# A helical minibinder against an oomycete phosphatase regulatory subunit

The starting design was a helical minibinder of 65 residues that found no well-defined seat on its target. That target was a serine/threonine-protein phosphatase 4 regulatory subunit 3-like central domain-containing protein from Oomycota, possibly just one domain of it.

Starting binder: DEEAEEAARQAIRLFLNAKVNDEDDDDVLDRVTRLLSKYDGNDFVRFLRRFFRFFFRREKKKKKK

Target: MWSTAGSLFNISSPLSDLLDKEDYTLEQVLEEDELIQEVKSRNVKLLQFLSKEETVRKLVYYVTRKAEDGDGDMIAIKYPFMSCEVLCCDIMCITETLSTASNGAIVEDLFGLLSQPAPLNSRLAGYFEKVVLSCRFWVVVL

Folding the sequences together gives this model.
Amino acid sequence: MWSTAGSLFNISSPLSDLLDKEDYTLEQVLEEDELIQEVKSRNVKLLQFLSKEETVRKLVYYVTRKAEDGDGDMIAIKYPFMSCEVLCCDIMCITETLSTASNGAIVEDLFGLLSQPAPLNSRLAGYFEKVVLSCRFWVVVL
Amino acid sequence: DEEAEEAARQAIRLFLNAKVNDEDDDDVLDRVTRLLSKYDGNDFVRFLRRFFRFFFRREKKKKKK
């Protein structure tokens, strides 16, 4: 009995269980410890979710959002950090969405960080640097 | 390609430091463009040069409005 429980009931990870649900949020995904490992392992269901235009737009939002007083650690640190880590994995389907979706609107959002009132927040500048240097499938036709 | 990547890193850092310190965008753009021009054979460098030029033109139009 116990020998079959591991192979029958719990062959999936918490992230895999989350992805099997009908509704889940990017924030729930960003909280999963396995996220970056599964992105690098090219988990198909995970990459399908992360490459959606809506999802990539939120990833860019988190790495460019201006910090506000009263932000909790999740919004101020965890979600921006994990979003940056996802984008930095240089996964083709994700970077293709970043580069081309809505005629480059997401790239404009990313570089829109540079329009924030001076001085530019150094944490956000760091995220911008990491993302721009890591994404190698930039559209030349821009 | 290591030299091109290092030039891209320098260009991005130079630009970001200028924005953090509120330096003149036109001066920074000139320096960034010059730094990157040596590596036009690299696709990423070409993208960065085009994007920096496009971005600064957009910012000038926004400021005039």
């Amino acid at each position: 009995m116990w020998s079959t429980a591991g192979s029958l009931f719990n062959i999936s990870s918490p992230l895999s269980d989350l992805l099997d649900k009908e509704d889940y949020t990017l924030e729930q995904v960003l909280e999963e410890d396995e996220l970056i490992q599964e992105v690098k392992s090219r988990n198909v269901k995970l990459l399908q979710f992360l490459s959606k235009e809506e999802t990539v737009r939120k990833l860019v939002y988190y790495v460019t959002r201006k910090a506000e007083d009263g932000d909790g650690d999740m919004i101020a640190i965890k979600y921006p950090f994990m979003s940056c880590e996802v984008l930095c994995c240089d996964i083709m389907c994700i970077t293709e969405t970043l580069s081309t979706a809505s005629n480059g609107a997401i790239v404009e959002d990313l570089f829109g960080l540079l329009s924030q009132p001076a001085p530019l927040n150094s944490r956000l500048a760091g995220y911008f640097e990491k993302v721009v240097l890591s994404c190698r499938f930039w559209v030349v036709v821009l | 390609d290591e030299e091109a990547e290092e030039a891209a890193r320098q260009a991005i850092r130079l630009f970001l430091n200028a924005k953090v310190n509120d330096e003149d965008d036109d001066d920074v753009l000139d320096r960034v463009t010059r730094l990157l021009s040596k590596y036009d054979g690299n696709d990423f460098v070409r993208f960065l040069r085009r994007f920096f030029r496009f971005f600064f033109r957009r910012e000038k139009k926004k400021k005039k409005k």

Every structure and effect on binding described here was computed, not measured. Each step made one or more swaps in the best binder so far, called the reference.

## 1. F44W

The first swap enlarged F44, on the binder's third helix, which had no reliable contacts in the starting design. Predicted binding was about the same, and the start remained the reference. With tryptophan the binder still had no definite placement, so a larger ring alone was apparently not enough.

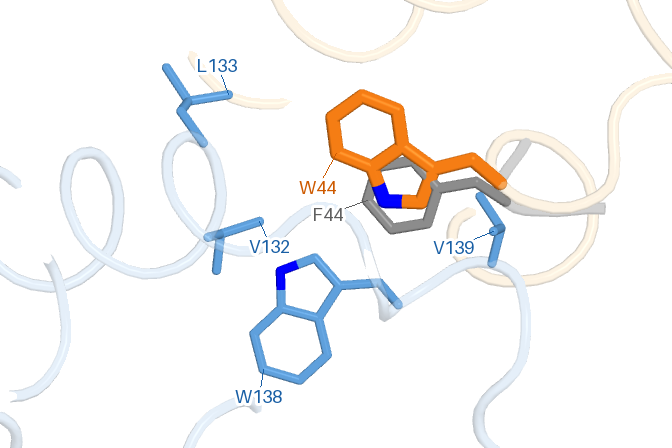
F44W, with the old binder laid onto the new pose, showing the old side chain in gray, the new in orange and target V132, L133, W138 and V139 in blue. Throughout, dashed lines are the polar contacts of just the one model drawn; only those that persist from model to model count as bonds in the text.

## 2. F55V

Farther along helix 3, F55, likewise without assignable partners, became valine. This variant was predicted to bind more tightly and became the reference. It now docked through helices 1 and 3, with V55 against target L114. The bulky ring may have kept the helix from settling.

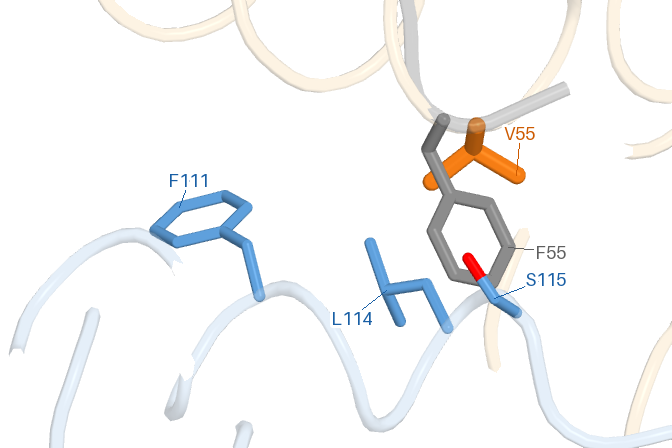
F55V near target F111, L114 and S115, with the old binder laid onto the new pose.

## 3. R13Y/D43A/L48Q

On helix 1, R13 formed a salt bridge with target E129, while on helix 3, D43 met target L142 and L48 met target F111. The triple swap was predicted to bind much more weakly and had no dependable pose. Losing the charge pair or the leucine's nonpolar contact could have been responsible, but the effects were inseparable.

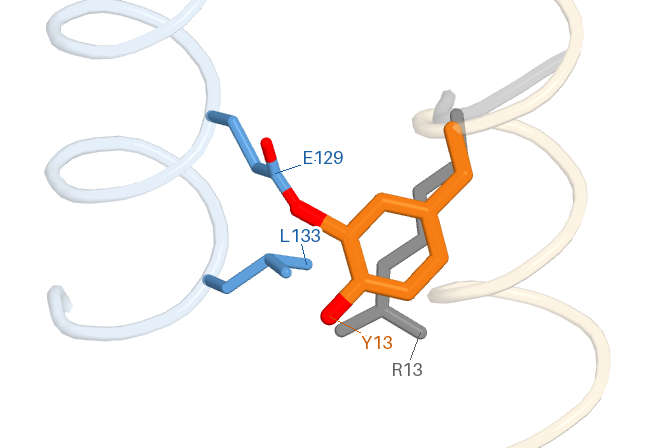
R13Y beside target E129 and L133.

## 4. L16N/D22L/R58N

Helix 1's L16 lay against target A125, F128 and E129, the loop residue D22 against target A118 and P119, and helix 3's R58 grazed target S115. With all three replaced, the binder was predicted to bind far more weakly. Its placement became uncertain, and a polar amide facing a largely nonpolar patch was one plausible cause.

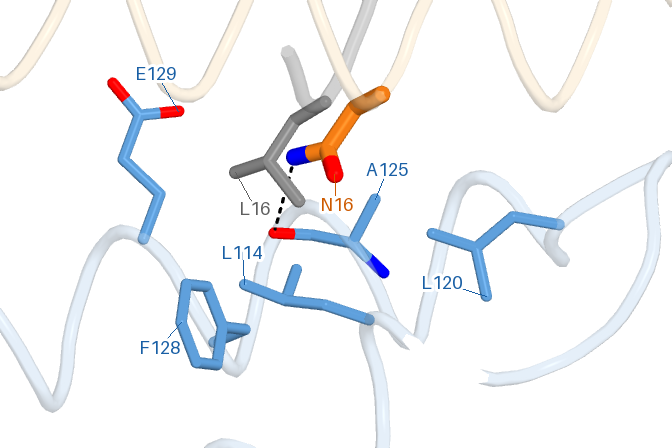
L16N among target L114, L120, A125, F128 and E129.

## 5. R58Q

Here only R58, which skimmed target S115, was changed. Predicted binding hardly moved, and the reference stood. Glutamine made the same glancing contact, suggesting that the positive charge mattered little at this edge.

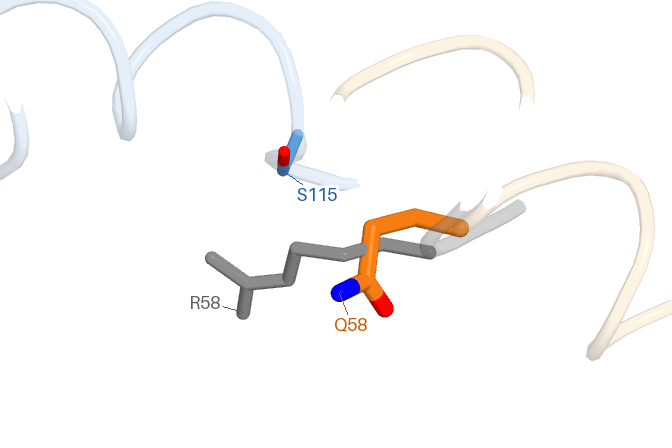
R58Q next to target S115.

## 6. R9M

Early in helix 1, R9 rested on target L133. Methionine left predicted binding essentially unchanged and was not kept. It reached target V132 as well as L133, and binder K19 picked up target A118. However, binder F47 lost target F137 and W138, and binder F51 lost target V107, so gains and losses may have cancelled.

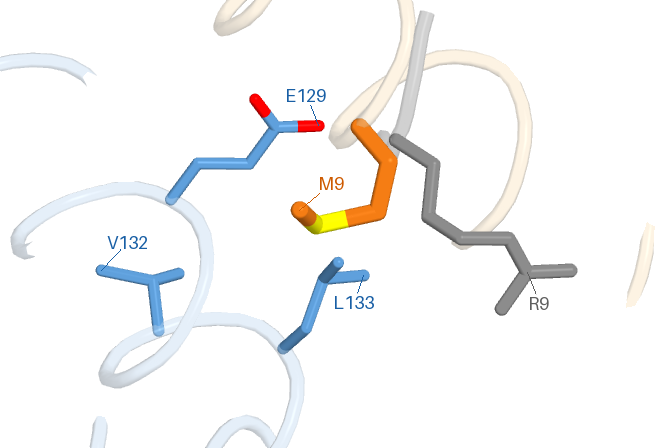
R9M with target E129, V132 and L133.

## 7. L16A

This step trimmed L16, the leucine against target A125, F128 and E129. The alanine variant was predicted to bind much more weakly and could not be placed reliably. A methyl group probably could not fill the space, which pointed to L16 as a hydrophobic anchor.

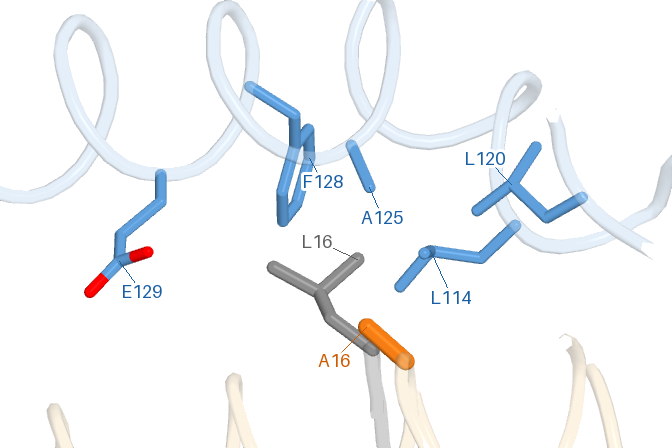
L16A among target L114, L120, A125, F128 and E129.

## 8. F51L

In the middle of helix 3, F51 contacted target V107, E108 and F111. With leucine there, the design was predicted to bind more weakly. No clear pose remained, perhaps because the branched side chain fitted this surface poorly.

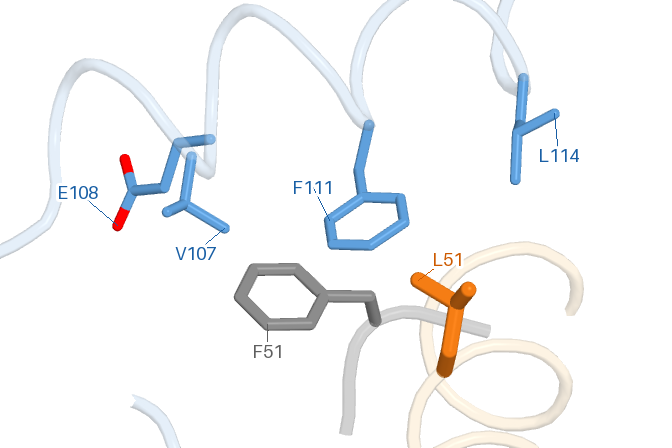
F51L facing target V107, E108, F111 and L114.

## 9. I12H/V20H/D43F

On helix 1, I12 touched target F128 and V132, and V20 touched target L120 and S122, while D43 lay by target L142. Together the swaps gave a design predicted to bind far more weakly, with no settled position. Polar histidines may have suited the two aliphatic sites badly, though any of the three rings could have caused crowding.

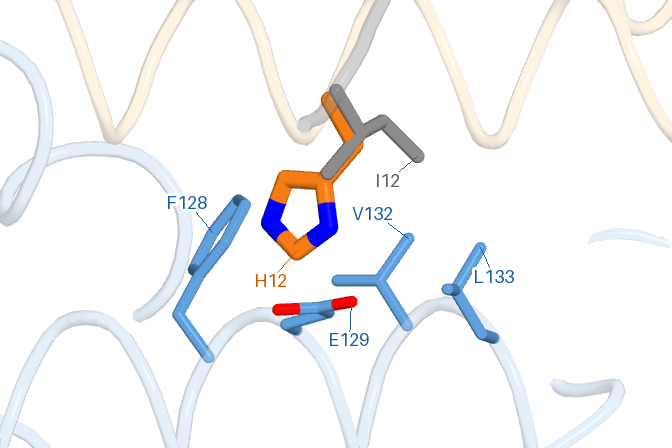
I12H near target F128, E129, V132 and L133, with the variant laid onto the earlier design's pose.

## 10. F47L

From helix 3, F47 reached into a hydrophobic cluster of target V107, F111, F137, W138, V141 and L142. The leucine version was predicted to bind more weakly, and its docking was uncertain. Leucine kept the greasy character but presumably covered less of this aromatic pocket.

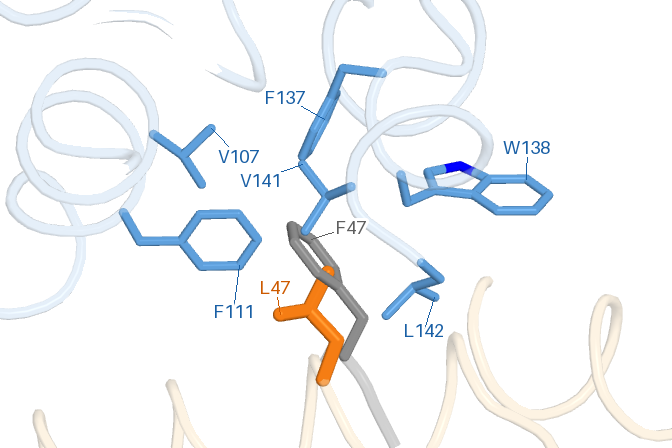
F47L amid target V107, F111, F137, W138, V141 and L142.

## 11. V20A

At the end of helix 1, V20 sat against target L120 and S122. Cut back to alanine, it yielded a binder predicted to bind more weakly. The pose was no longer well defined, possibly because valine's methyl groups had steadied this end of the helix.

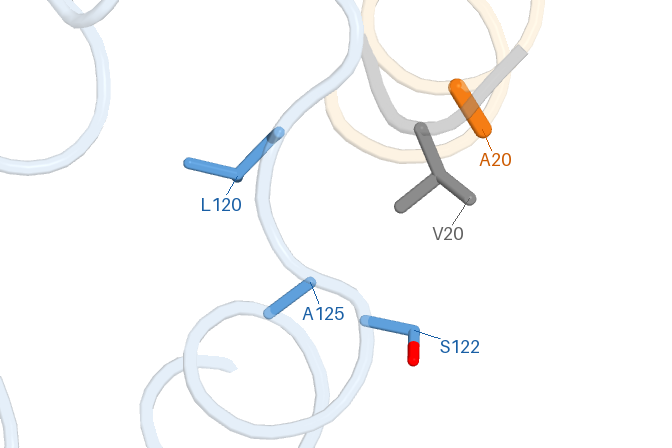
V20A beside target L120, S122 and A125.

## 12. V20Y/L48Y/E59D

Tyrosines replaced V20, by target L120 and S122, and L48, on target F111, while aspartate replaced helix 3's E59, which brushed target S115. The combination was predicted to bind much more weakly and gave no trustworthy contacts. The large rings may have overfilled their sites, although no single swap could be blamed.

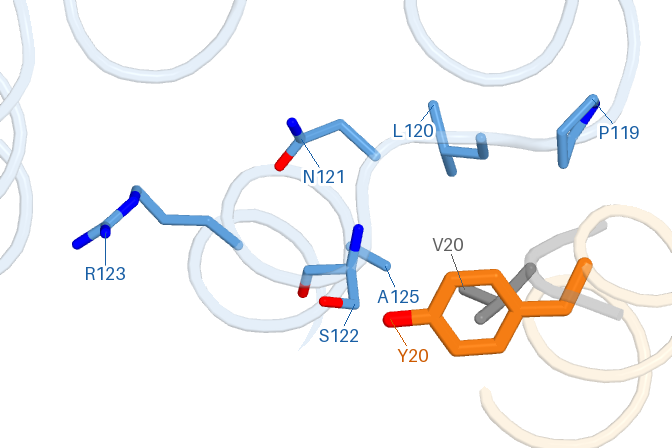
V20Y near target P119, L120, S122 and A125, with the variant laid onto the earlier design's pose.

## 13. F47I

Isoleucine next took the place of F47 in the pocket around target F111, F137 and W138. This design was predicted to bind more weakly and lacked a firm pose. With two aliphatic replacements falling short, the pocket seemed to prefer a broad, flat ring.

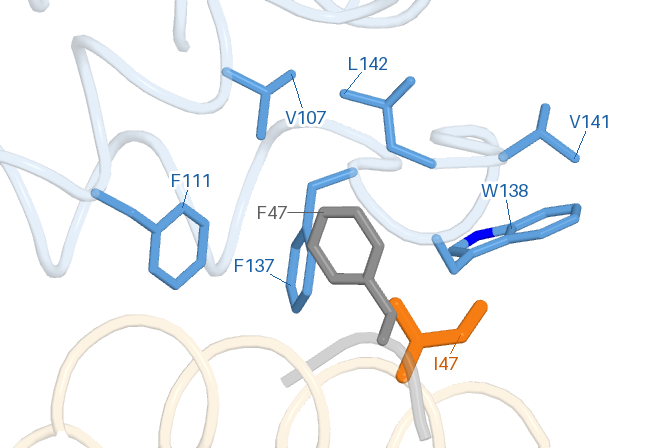
F47I amid target V107, F111, F137, W138, V141 and L142.

## 14. K19I

Helix 1's K19 hydrogen-bonded to the backbone of target L114 and Q116. It also lay against target L120 and shared a main-chain hydrogen bond with it. Given isoleucine, the binder was predicted to bind far more weakly, and its position became unclear. A hydrocarbon side chain cannot donate hydrogen bonds, so a tether to the target loop was probably lost.

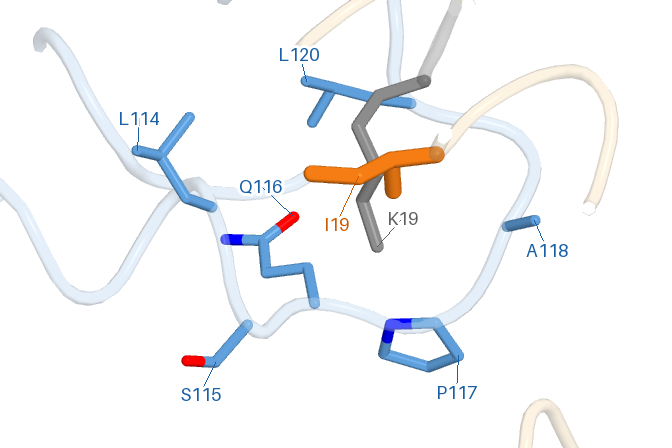
K19I by target L114, Q116, A118 and L120.

## 15. K19V

The same lysine, linked to target L114, Q116 and L120, became valine. The result was again predicted to bind much more weakly, without a reliable placement. That a smaller residue fared similarly suggested a need for lysine's reach and amino group.

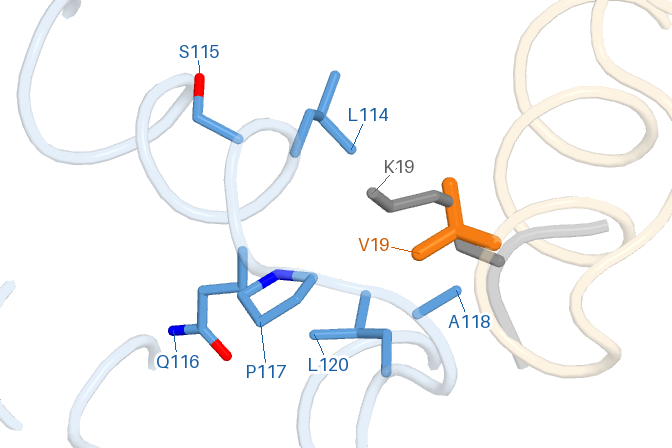
K19V by target L114, Q116, A118 and L120.

## 16. V20I

This swap added one carbon to V20, next to target L120 and S122. The variant was predicted to bind more weakly and had no convincing pose. Since alanine had also lost ground, the site appeared sensitive to size in this reference.

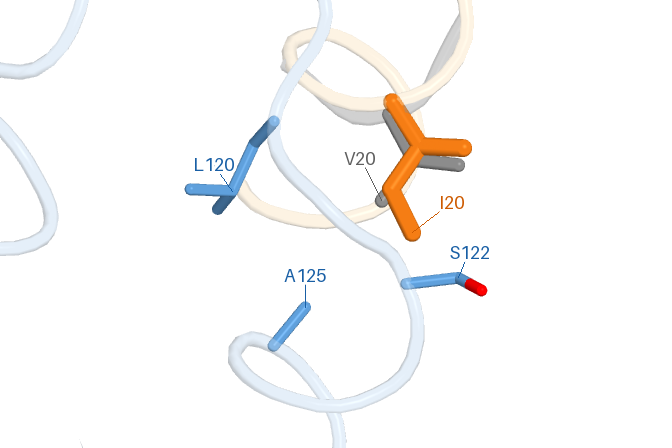
V20I beside target L120, S122 and A125.

## 17. D43I

Near the start of helix 3, D43 leaned on target L142. With isoleucine, the design was predicted to bind more weakly, and its docking became doubtful. The contacts did not explain this, since a leucine neighbour would ordinarily suit a nonpolar residue.

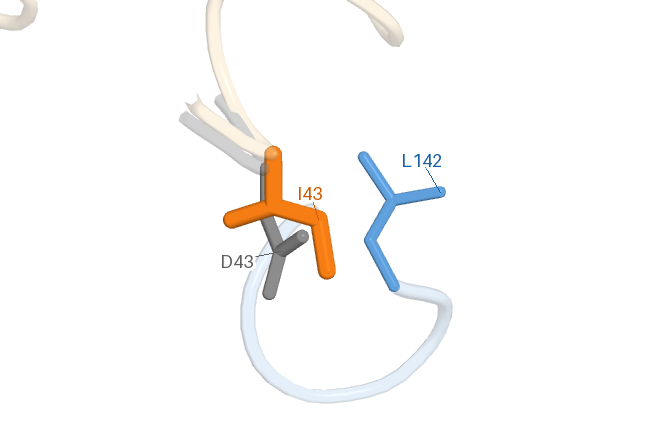
D43I next to target L142.

## 18. F51Q

Glutamine replaced the F51 ring that lay across target V107, E108 and F111. This binder was predicted to bind more tightly and became the reference, carrying F51Q/F55V. Q51 kept only the contact with target F111. Fewer contacts did not account for a gain, but a flexible, polar side chain may have suited a site near acidic target E108 better than phenylalanine or leucine.

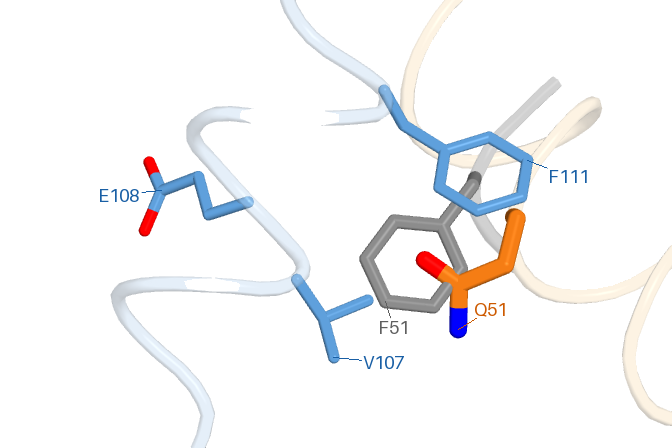
F51Q facing target V107, E108 and F111.

## 19. V20I/D43P/E59L

In the new reference, V20 touched target L120 and S122, D43 now met target V139, and E59 grazed target L114 and S115. The triple variant was predicted to bind much more tightly, and all three swaps were kept.

I20 added target A125 to its partners, P43 lightly touched target W138 and L142, and L59 rested on target S115. Binder F47 also gained target V141. Proline may have stabilized the start of helix 3 while the other two improved packing, but none could be credited individually. V20I alone had been unfavorable in step 16, so its effect either depended on the other swaps or was outweighed by them.

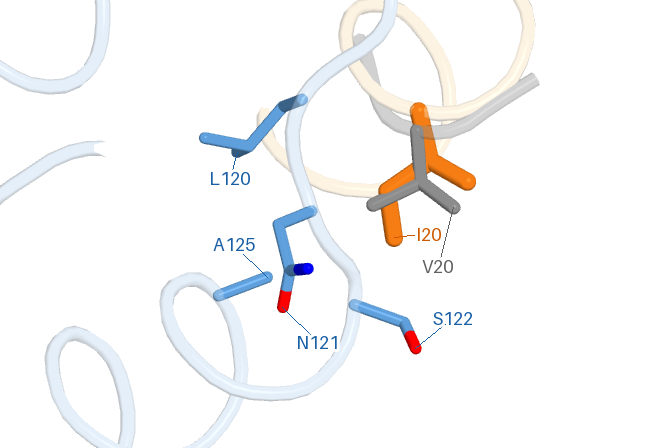
V20I with target L120, N121, S122 and A125.

## The resulting design

The best design overall was that of step 19, carrying V20I/D43P/F51Q/F55V/E59L. It had a well-defined modelled interface and was predicted to bind far more tightly than the start.

Final binder: DEEAEEAARQAIRLFLNAKINDEDDDDVLDRVTRLLSKYDGNPFVRFLRRQFRFVFRRLKKKKKK

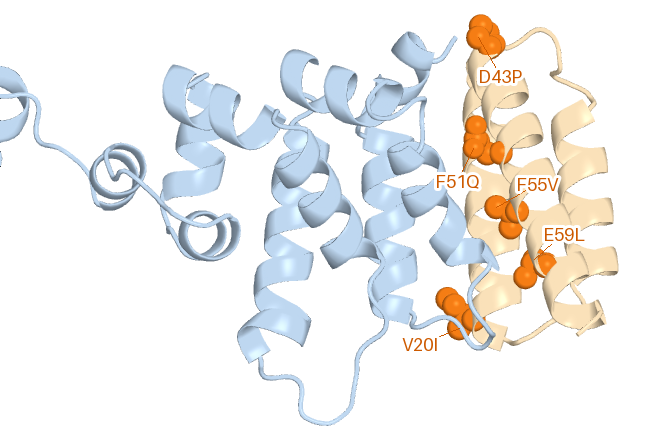
The whole final complex, with the target in pale blue, the binder in pale orange and side chains that differ from the start as orange spheres.

## What this target wanted

The predictions favored two helices presenting a mostly hydrophobic face, with a few precise polar contacts. On binder helix 1, that meant a full-sized leucine at 16 against target A125 and F128, and lysine at 19 to reach the backbone of target L114 and Q116. Binder I12 and the salt bridge from R13 to target E129 accompanied them, though neither was tested alone. Binder position 20 suited valine or, in the final combination, isoleucine.

On binder helix 3, they favored phenylalanine at 47 in the pocket of target F111, F137 and W138, glutamine at 51 and a compact valine at 55. Binder F44, L48 and F52 extended the nonpolar face, while P43 and L59 were supported only as part of a group. Binder positions 9 and 58 tolerated the single swaps tried.

The predictions argued against shrinking binder L16 or V20, putting aliphatic residues in place of K19 or F47, and using isoleucine at 43 or leucine at 51. Aromatic bulk appeared useful where the target offered a pocket for it, but smaller side chains were preferred one and two turns farther along the helix.